The starting design is a 65-residue minibinder of three helices, set against bovine Bcl-2-related protein A1. Every structure here is a computed model of the pair, and every outcome is a prediction drawn from those models, not a measurement.

Target sequence: MTDTEFGYVHGLAEDYLKYVLQIQQPGSKPSKTSRVLQDVASSVQDEVERTLKQCLDKFDVVSVDTARTIFNQVMEKEFEDGIVNWGRIVTIFAFEGILTKKLLGKCIASDMDMCKDISFFVAEFITENTGEWIKQNGGWENGFVKKFETKSGWLTFLEVTGKICETLCRLKQYY

Starting design: SEDNAVEAAREAGKEIAKYVLKNGFDEKEFFKIAKKYLKKYGVSPEHLLLFLLYLFFYFFYYLTQ

Predicted complex (target, then binder):
């Protein structure tokens, strides 16, 4: 399976959700691509959850259908200008993780079914909106991994991002 | 409108990213830049939290390009 096909991308999105929900799969080791993605996307997710809790609390995630609607609304606006890079793609995985954690314990479906269904519409978005860019920029294994495999290459940027957002959360006091 | 908050976040994120990469962390300057674009686009208080969410995403994008 080439790393730009829908099935590959669906697998990355599902594996990320299983990682976020701490679902263990004994006897298998995640690929290098999945390990690097899980490291950077969970770090971004944690920083968004830490700094922007009040914003995230406004999303009432009560079903897979609600999660799909919110995901598409937010991501379509983020990508509306048509610009793609790997950092922007990482925010897609961070946001699917945020929504899935908010849905946890509220859905009758099993955690495995939830991960499969959510990762499916996430993979649809990634393929439709970023798939051509990914192909042209080295794919996951030759583009993404090289961008993010060295933690010092992105961790400082994330720390600065979080600190700025913490600072600007105080703008609420001036409105 | 939500569209105004998204556009304000995109421009504020770009300018703050350029500033911090050149000058370092400066809280007063970050407030000044954010307020400038919130005013320019007329972002209402009800959309401030969405502005911050998109600012996070755009700022991270600008720093990692």
């Amino acid at each position: 399976m080439t790393d730009t096909e829908f099935g590959y991308v669906h697998g990355l999105a599902e594996d990320y959700l299983k990682y976020v929900l701490q679902i263990q799969q004994p006897g298998s080791k995640p690929s290098k691509t999945s390990r690097v993605l899980q490291d950077v996307a969970s770090s971004v997710q944690d920083e968004v959850e830490r700094t922007l809790k009040q914003c995230l609390d406004k999303f009432d995630v009560v079903s897979v259908d609600t999660a799909r609607t919110i995901f598409n609304q937010v991501m379509e606006k983020e990508f509306e200008d048509g610009i793609v890079n790997w950092g922007r793609i990482v925010t897609i995985f961070a946001f699917e993780g945020i929504l899935t954690k908010k849905l946890l314990g509220k859905c009758i479906a099993s955690d495995m079914d939830m991960c499969k269904d959510i990762s499916f519409f996430v993979a649809e978005f990634i393929t439709e909106n970023t798939g051509e860019w990914i192909k042209q920029n080295g794919g996951w294994e030759n583009g993404f991994v090289k961008k993010f495999e060295t933690k010092s290459g992105w961790l400082t940027f994330l720390e600065v991002t979080g600190k700025i957002c913490e600072t600007l959360c105080r703008l609420k006091q001036y409105y | 409108s939500e569209d105004n908050a998204v556009e304000a976040a995109r421009e504020a994120g770009k300018e703050i990213a350029k500033y911090v990469l050149k000058n370092g962390f400066d809280e007063k300057e970050f407030f000044k830049i954010a307020k400038k674009y919130l005013k320019k686009y007329g972002v209402s208080p009800e959309h401030l939290l969405l502005f911050l969410l998109y600012l996070f995403f755009y700022f991270f994008y600008y720093l990692t390009q």

The binder's third helix supplies most of the interface. Its F56 and F60 lie against hydrophobic target residues such as V44, V48 and L158, while its Y54, Y58 and Y61 meet a more polar stretch around the target's E78 and R88. The second helix rests along the target's C-terminal helix, and the first forms salt bridges to the target's K77 and D81. Each step changes the binder that ranks best so far, the current lead.

Is Y58F predicted to be good or bad for binding?

Result: Bad. On the third helix, tyrosine hydrogen-bonds to the backbone of target E78 and lies against target R88. Phenylalanine lacks the hydroxyl and loses both interactions, though it still touches E78. That may explain the setback in this design.

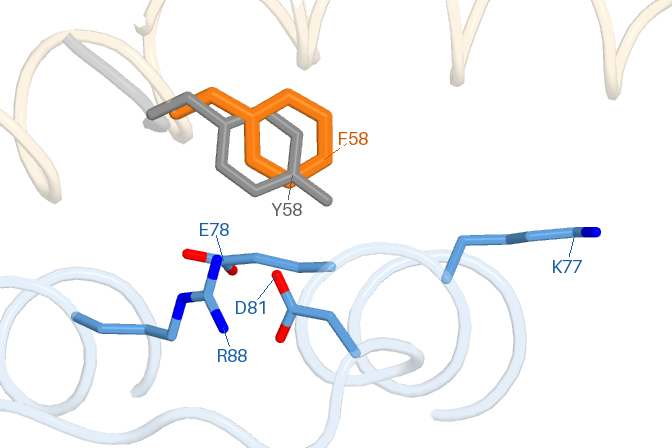
Y58F near target E78 and R88, with the old side chain gray, the new one orange and target residues blue. Each close-up shows one of several predicted models, with close polar atoms joined by dashes; the text follows the consensus of the predictions, so the two can differ.

Would K35A and F60I together make the binder better?

Result: Probably not; it looks worse. Alanine on the second helix gives up the lysine's contacts with target L171 and Y174. On the third, isoleucine leaves target V44 and L158 for T91, F157 and T161. Either change could be responsible.

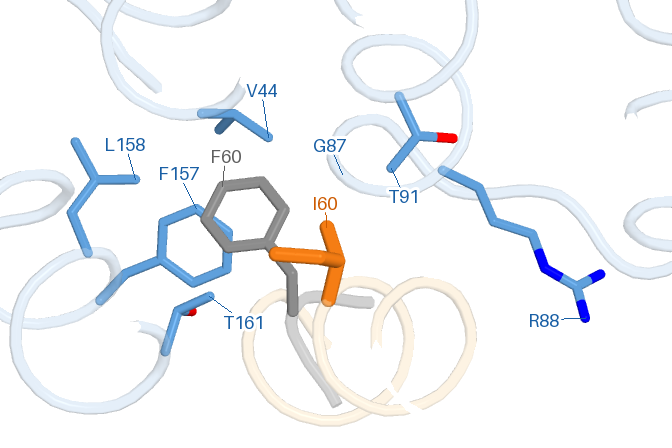
F60I among target V44, T91, F157 and L158.

Is the T64Y variant predicted to bind the target more strongly?

Result: No, it appears comparable. Near the binder's C-terminus, threonine touches target F157 and makes a backbone hydrogen bond to target K147. Tyrosine also reaches the target's F148, G153 and W154, but the wider footprint brings no evident benefit.

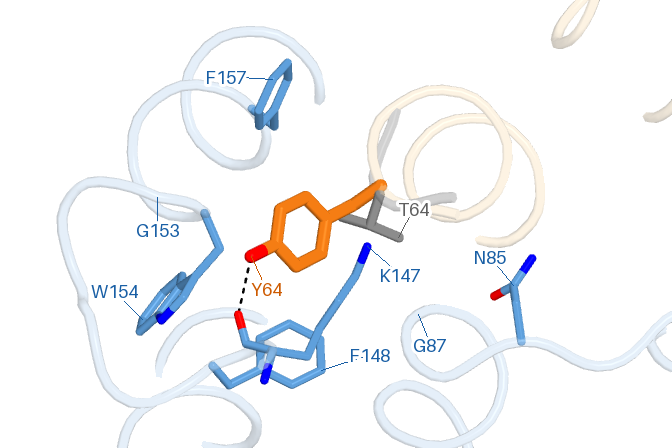
T64Y beside target K147, F148, W154 and F157.

Should we expect L49Y to help or hurt binding?

Result: It is predicted to help slightly, and this variant becomes the current lead. Early in the third helix, leucine touches target Q54 and C55. Tyrosine keeps C55 and exchanges Q54 for K58 and F59. A ring can suit both a lysine's hydrocarbon stem and another ring, although the gain need not depend on that.

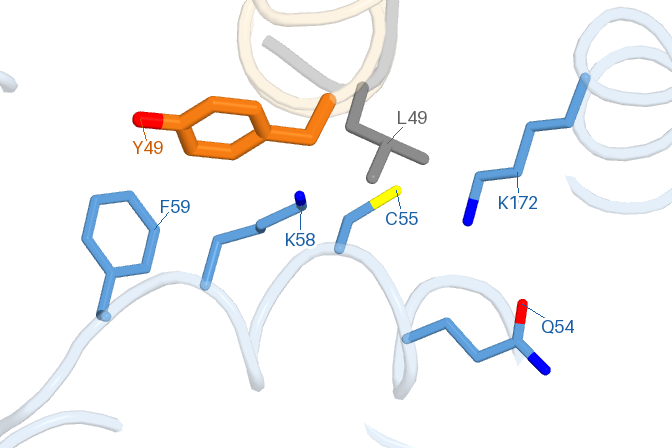
L49Y with target Q54, C55, K58 and F59.

Would V20R improve on the current lead?

Result: Probably not; it looks unchanged. Valine on the first helix touches target I164, whereas arginine lies against target V160. One nonpolar contact seems simply to replace another, and the added charge forms no salt bridge with the target.

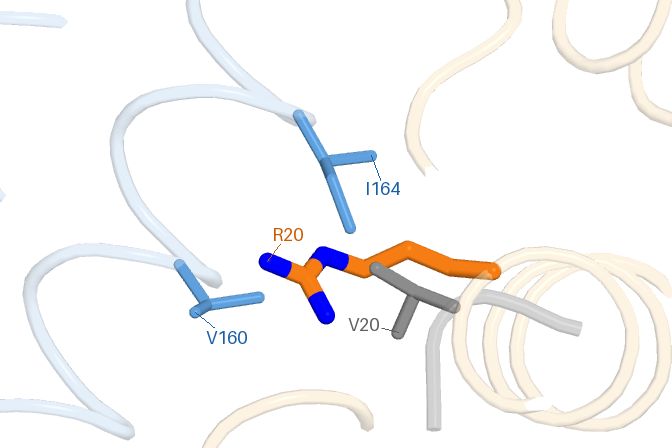
V20R next to target V160 and I164.

Does F60M strengthen predicted binding?

Result: No, the variant appears to bind far more weakly. Phenylalanine sits against target V44, G87, V90 and L158, and flexible methionine abandons these for T91 and F157. Elsewhere, binder R10 loses its salt bridge to target D81, so the cost may reflect a wider shift as well as altered local packing.

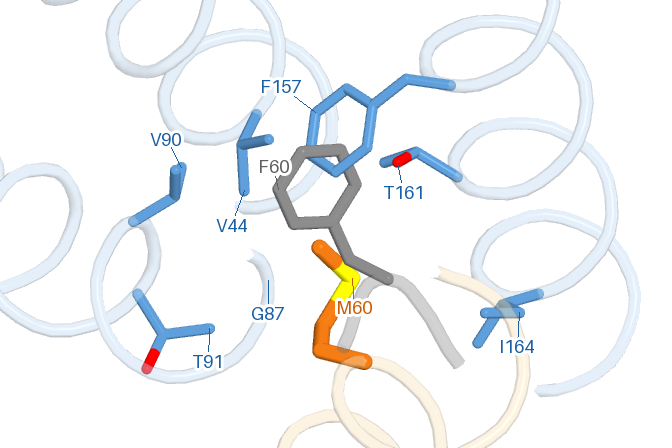
F60M amid target V44, G87, V90, T91 and F157.

Good or bad for modelled binding: L21V?

Result: Neither. At this first-helix position, neither leucine nor valine keeps a consistent hold on the target in this design, so there is presumably little to gain or lose.

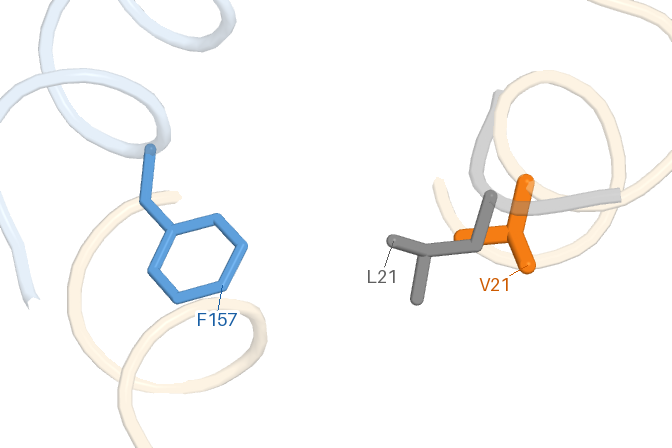
L21V shown with target F157.

Would L48Y, Y54F and Y61S together make a better binder?

Result: Probably, yes, and all three third-helix changes are carried forward. Binder Y48 retains target Y175 but lets go of L171 and K172. Binder F54 still lies against target V74, K77 and E78, without the tyrosine's hydrogen bond to the V74 backbone. The much smaller S61 keeps target R88 and trades I83 and N85 for G87. Relief of crowding is one possibility, but no change can be credited alone.

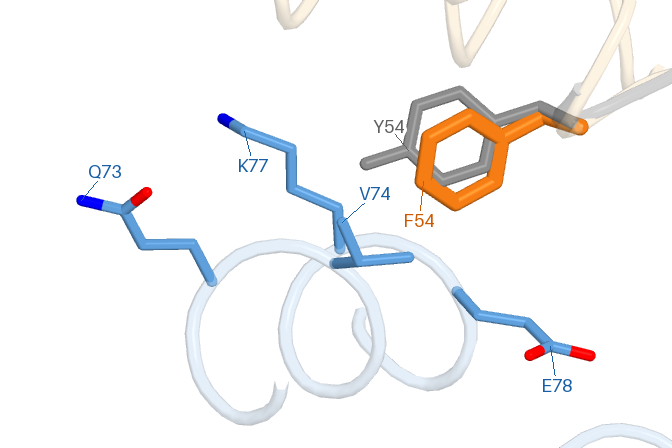
Y54F against target V74, K77 and E78.

Is a variant with F30V and F59L expected to bind more tightly?

Result: Yes, slightly, and it becomes the current lead. Valine on the second helix keeps target I164 and adds L168. Leucine on the third keeps target T161 and I164 but loses V160. Smaller aliphatic side chains may fit this face of the target helix better, though their separate effects are unknown.

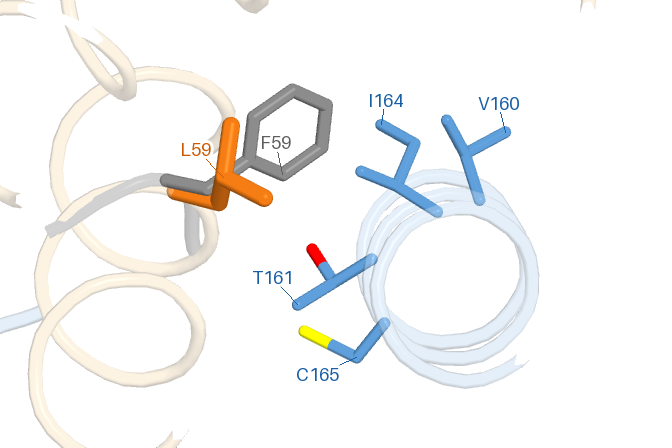
F59L alongside target V160, T161 and I164.

Is the prediction for F31K good or bad?

Result: Neither good nor bad. The second-helix phenylalanine spans target T167, L168, R170 and L171, while lysine touches only T167. The ring's broad contact apparently contributes less than its extent suggests.

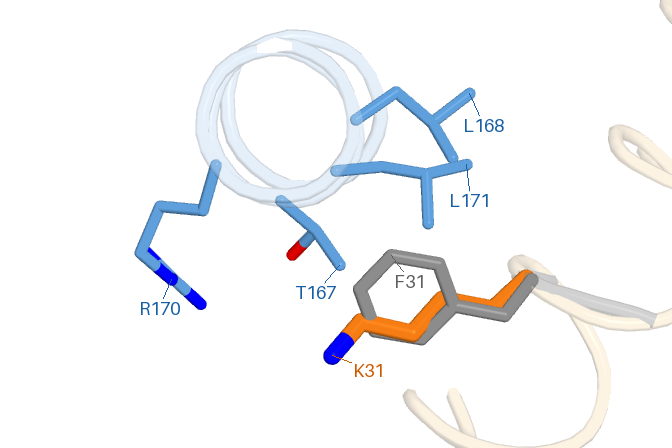
F31K facing target T167, L168, R170 and L171.

Would combining E2D, F31D and F60T improve the binder?

Result: Probably not; it looks much the same. Either acid at binder position 2 only grazes target K77, and D31 retains just target L171. Binder T60 touches target G87 and T91, giving up V44, V90 and L158. The contacts do not explain why threonine is tolerated when methionine costs so much; both the lead and the accompanying changes differ.

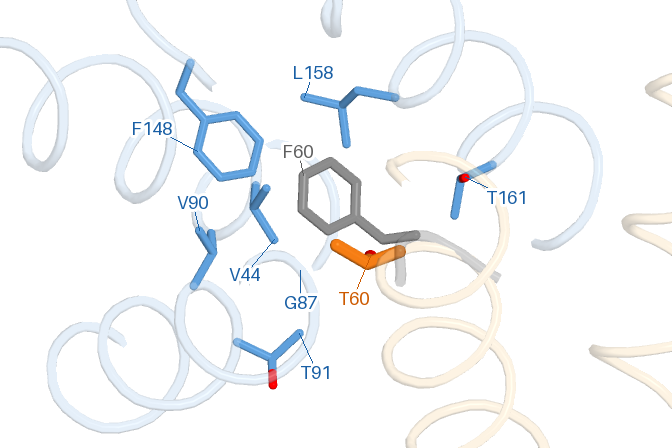
F60T near target V44, G87, V90, T91 and L158.

Are S1N, L21K and Y58F together predicted to strengthen binding?

Result: No, it appears comparable. Binder position 1 stays clear of the target, and lysine at 21 touches target F157, as leucine now does. Binder F58 again loses the hydrogen bond to target E78, but this time stays against R88, which might be why losing the hydroxyl seems harmless here.

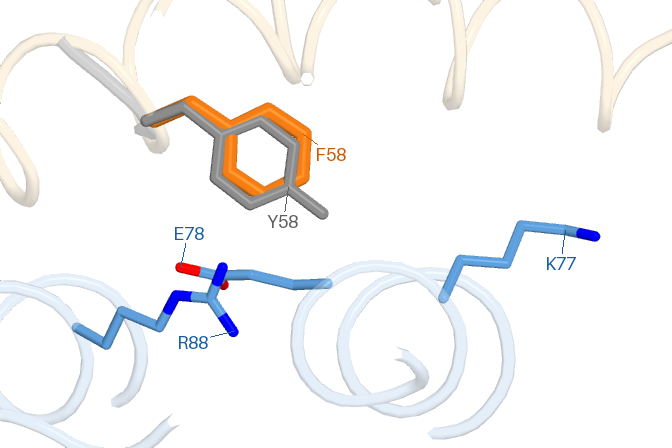
Y58F with target K77, E78 and R88.

Good or bad for predicted binding: F57V with L63V?

Result: Neither. Both changes shrink third-helix side chains. Valine at 57 loses target F95 but keeps E78 and T91, and valine at 63 still reaches target F157. The remaining packing seems sufficient.

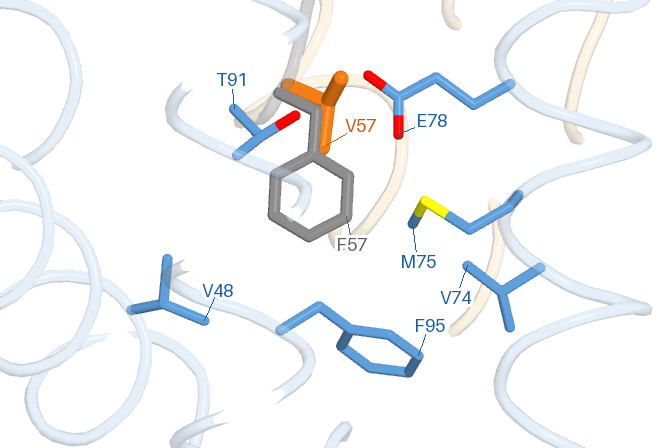
F57V among target E78, T91 and F95.

Would Y49V make the binder better?

Result: Probably not; it looks level with the current lead. Valine holds target C55 and K58 but loses F59. The tyrosine's small earlier advantage over leucine therefore does not mean that this position requires a ring.

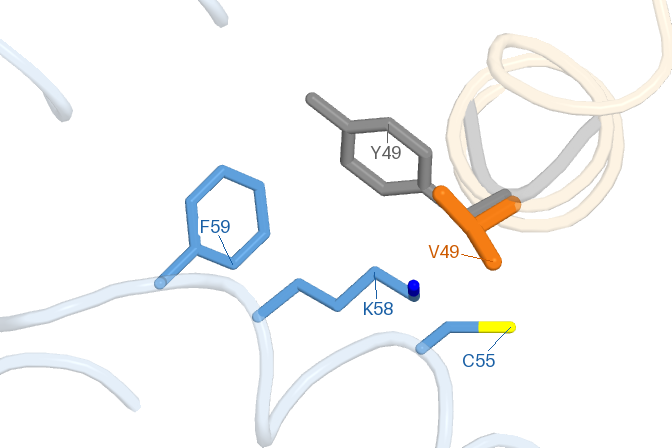
Y49V beside target C55, K58 and F59.

Is the F57H variant modelled as a stronger binder?

Result: No, it appears similar. Histidine preserves the phenylalanine's packing with target E78 and T91, loses F95, and adds a hydrogen bond to E78. The polar gain may offset the nonpolar loss or, given the valine result, neither may matter much.

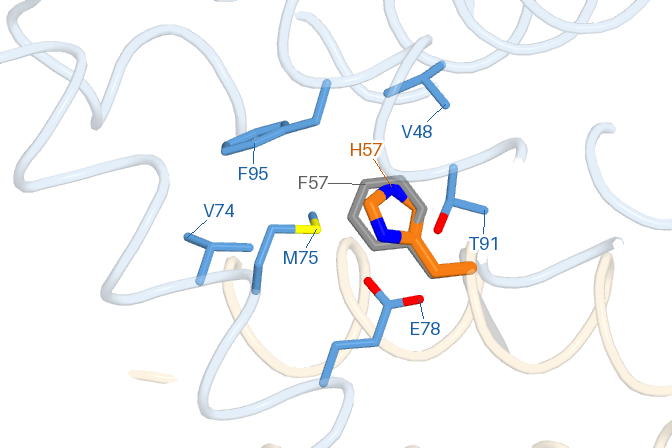
F57H next to target E78, T91 and F95.

Should R10G, S61A and L63V together be good or bad for binding?

Result: Neither, by prediction. Glycine removes the first helix's salt bridge to target D81. Alanine keeps the serine's contacts with target G87 and R88, and valine keeps the leucine's with target F157. The salt bridge looks dispensable, at least in this combination.

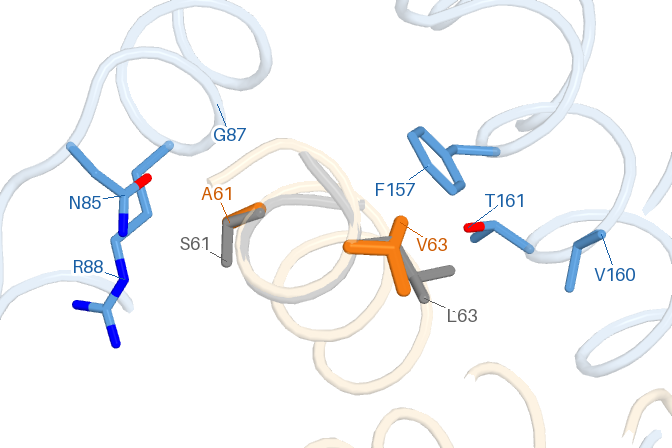
S61A and L63V near target G87, R88 and F157.

Would S1N, L21K and F31V together give a better binder?

Result: Probably not; it looks unchanged. Binder position 1 again makes no lasting contact, and K21 stays on target F157. Of the phenylalanine's target partners, V31 keeps only L171, another sign that this position is permissive.

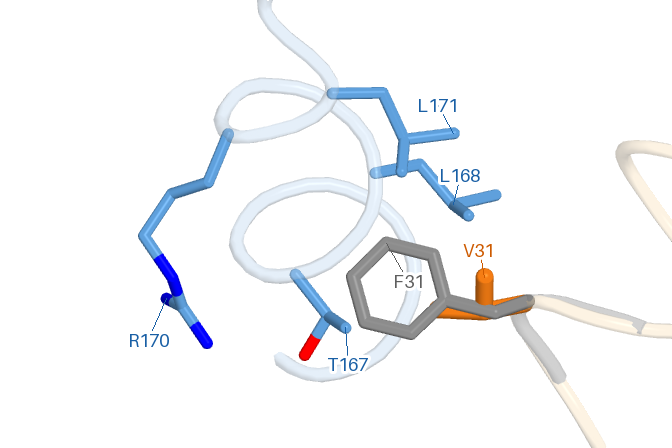
F31V opposite target T167, L168, R170 and L171.

The best design overall is the lead established by F30V and F59L, which also carries L48Y, L49Y, Y54F and Y61S. It ranks far above the start, and its interface is predicted with confidence.

Final design: SEDNAVEAAREAGKEIAKYVLKNGFDEKEVFKIAKKYLKKYGVSPEHYYLFLLFLFFYLFSYLTQ

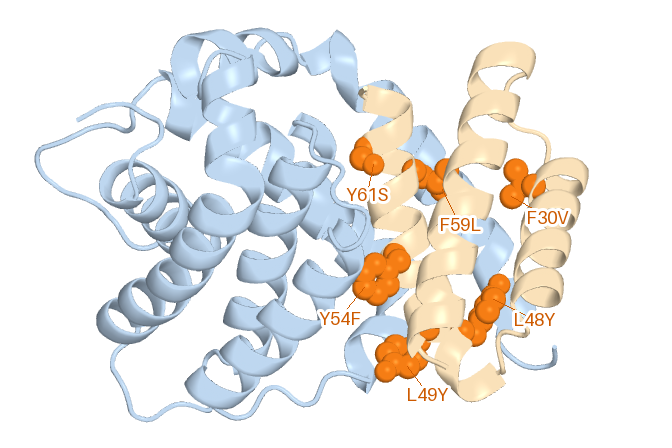
The whole final complex, with the target pale blue, the binder pale orange and side chains that differ from the start as orange spheres.

What, then, does this target want from a binder? The predictions favor a largely hydrophobic helix at the heart of the interface. Binder L52 and F56 pack broadly there, around target C55 and V48 respectively, though neither is tested by a change. Phenylalanine is the safest choice at binder position 60, against target V44, V90 and L158. Tyrosine is safest at 58, where it bonds to the backbone of target E78.

Around that core, the predictions favor aliphatic V30 and L59 as a pair against target I164. They also favor, as a group, aromatic Y48 by the target's C-terminal helix, aromatic F54 by target V74, and small S61 by target G87. Binder position 49 accepts tyrosine or valine, and positions 31 and 57 tolerate smaller or more polar residues.

The clearest thing to avoid is methionine at binder position 60. F60I with K35A, and Y58F alone, are also disfavored, although threonine at 60 and phenylalanine at 58 each pass in other combinations. Extra contact, as tyrosine provides at 64, does not by itself improve predicted binding.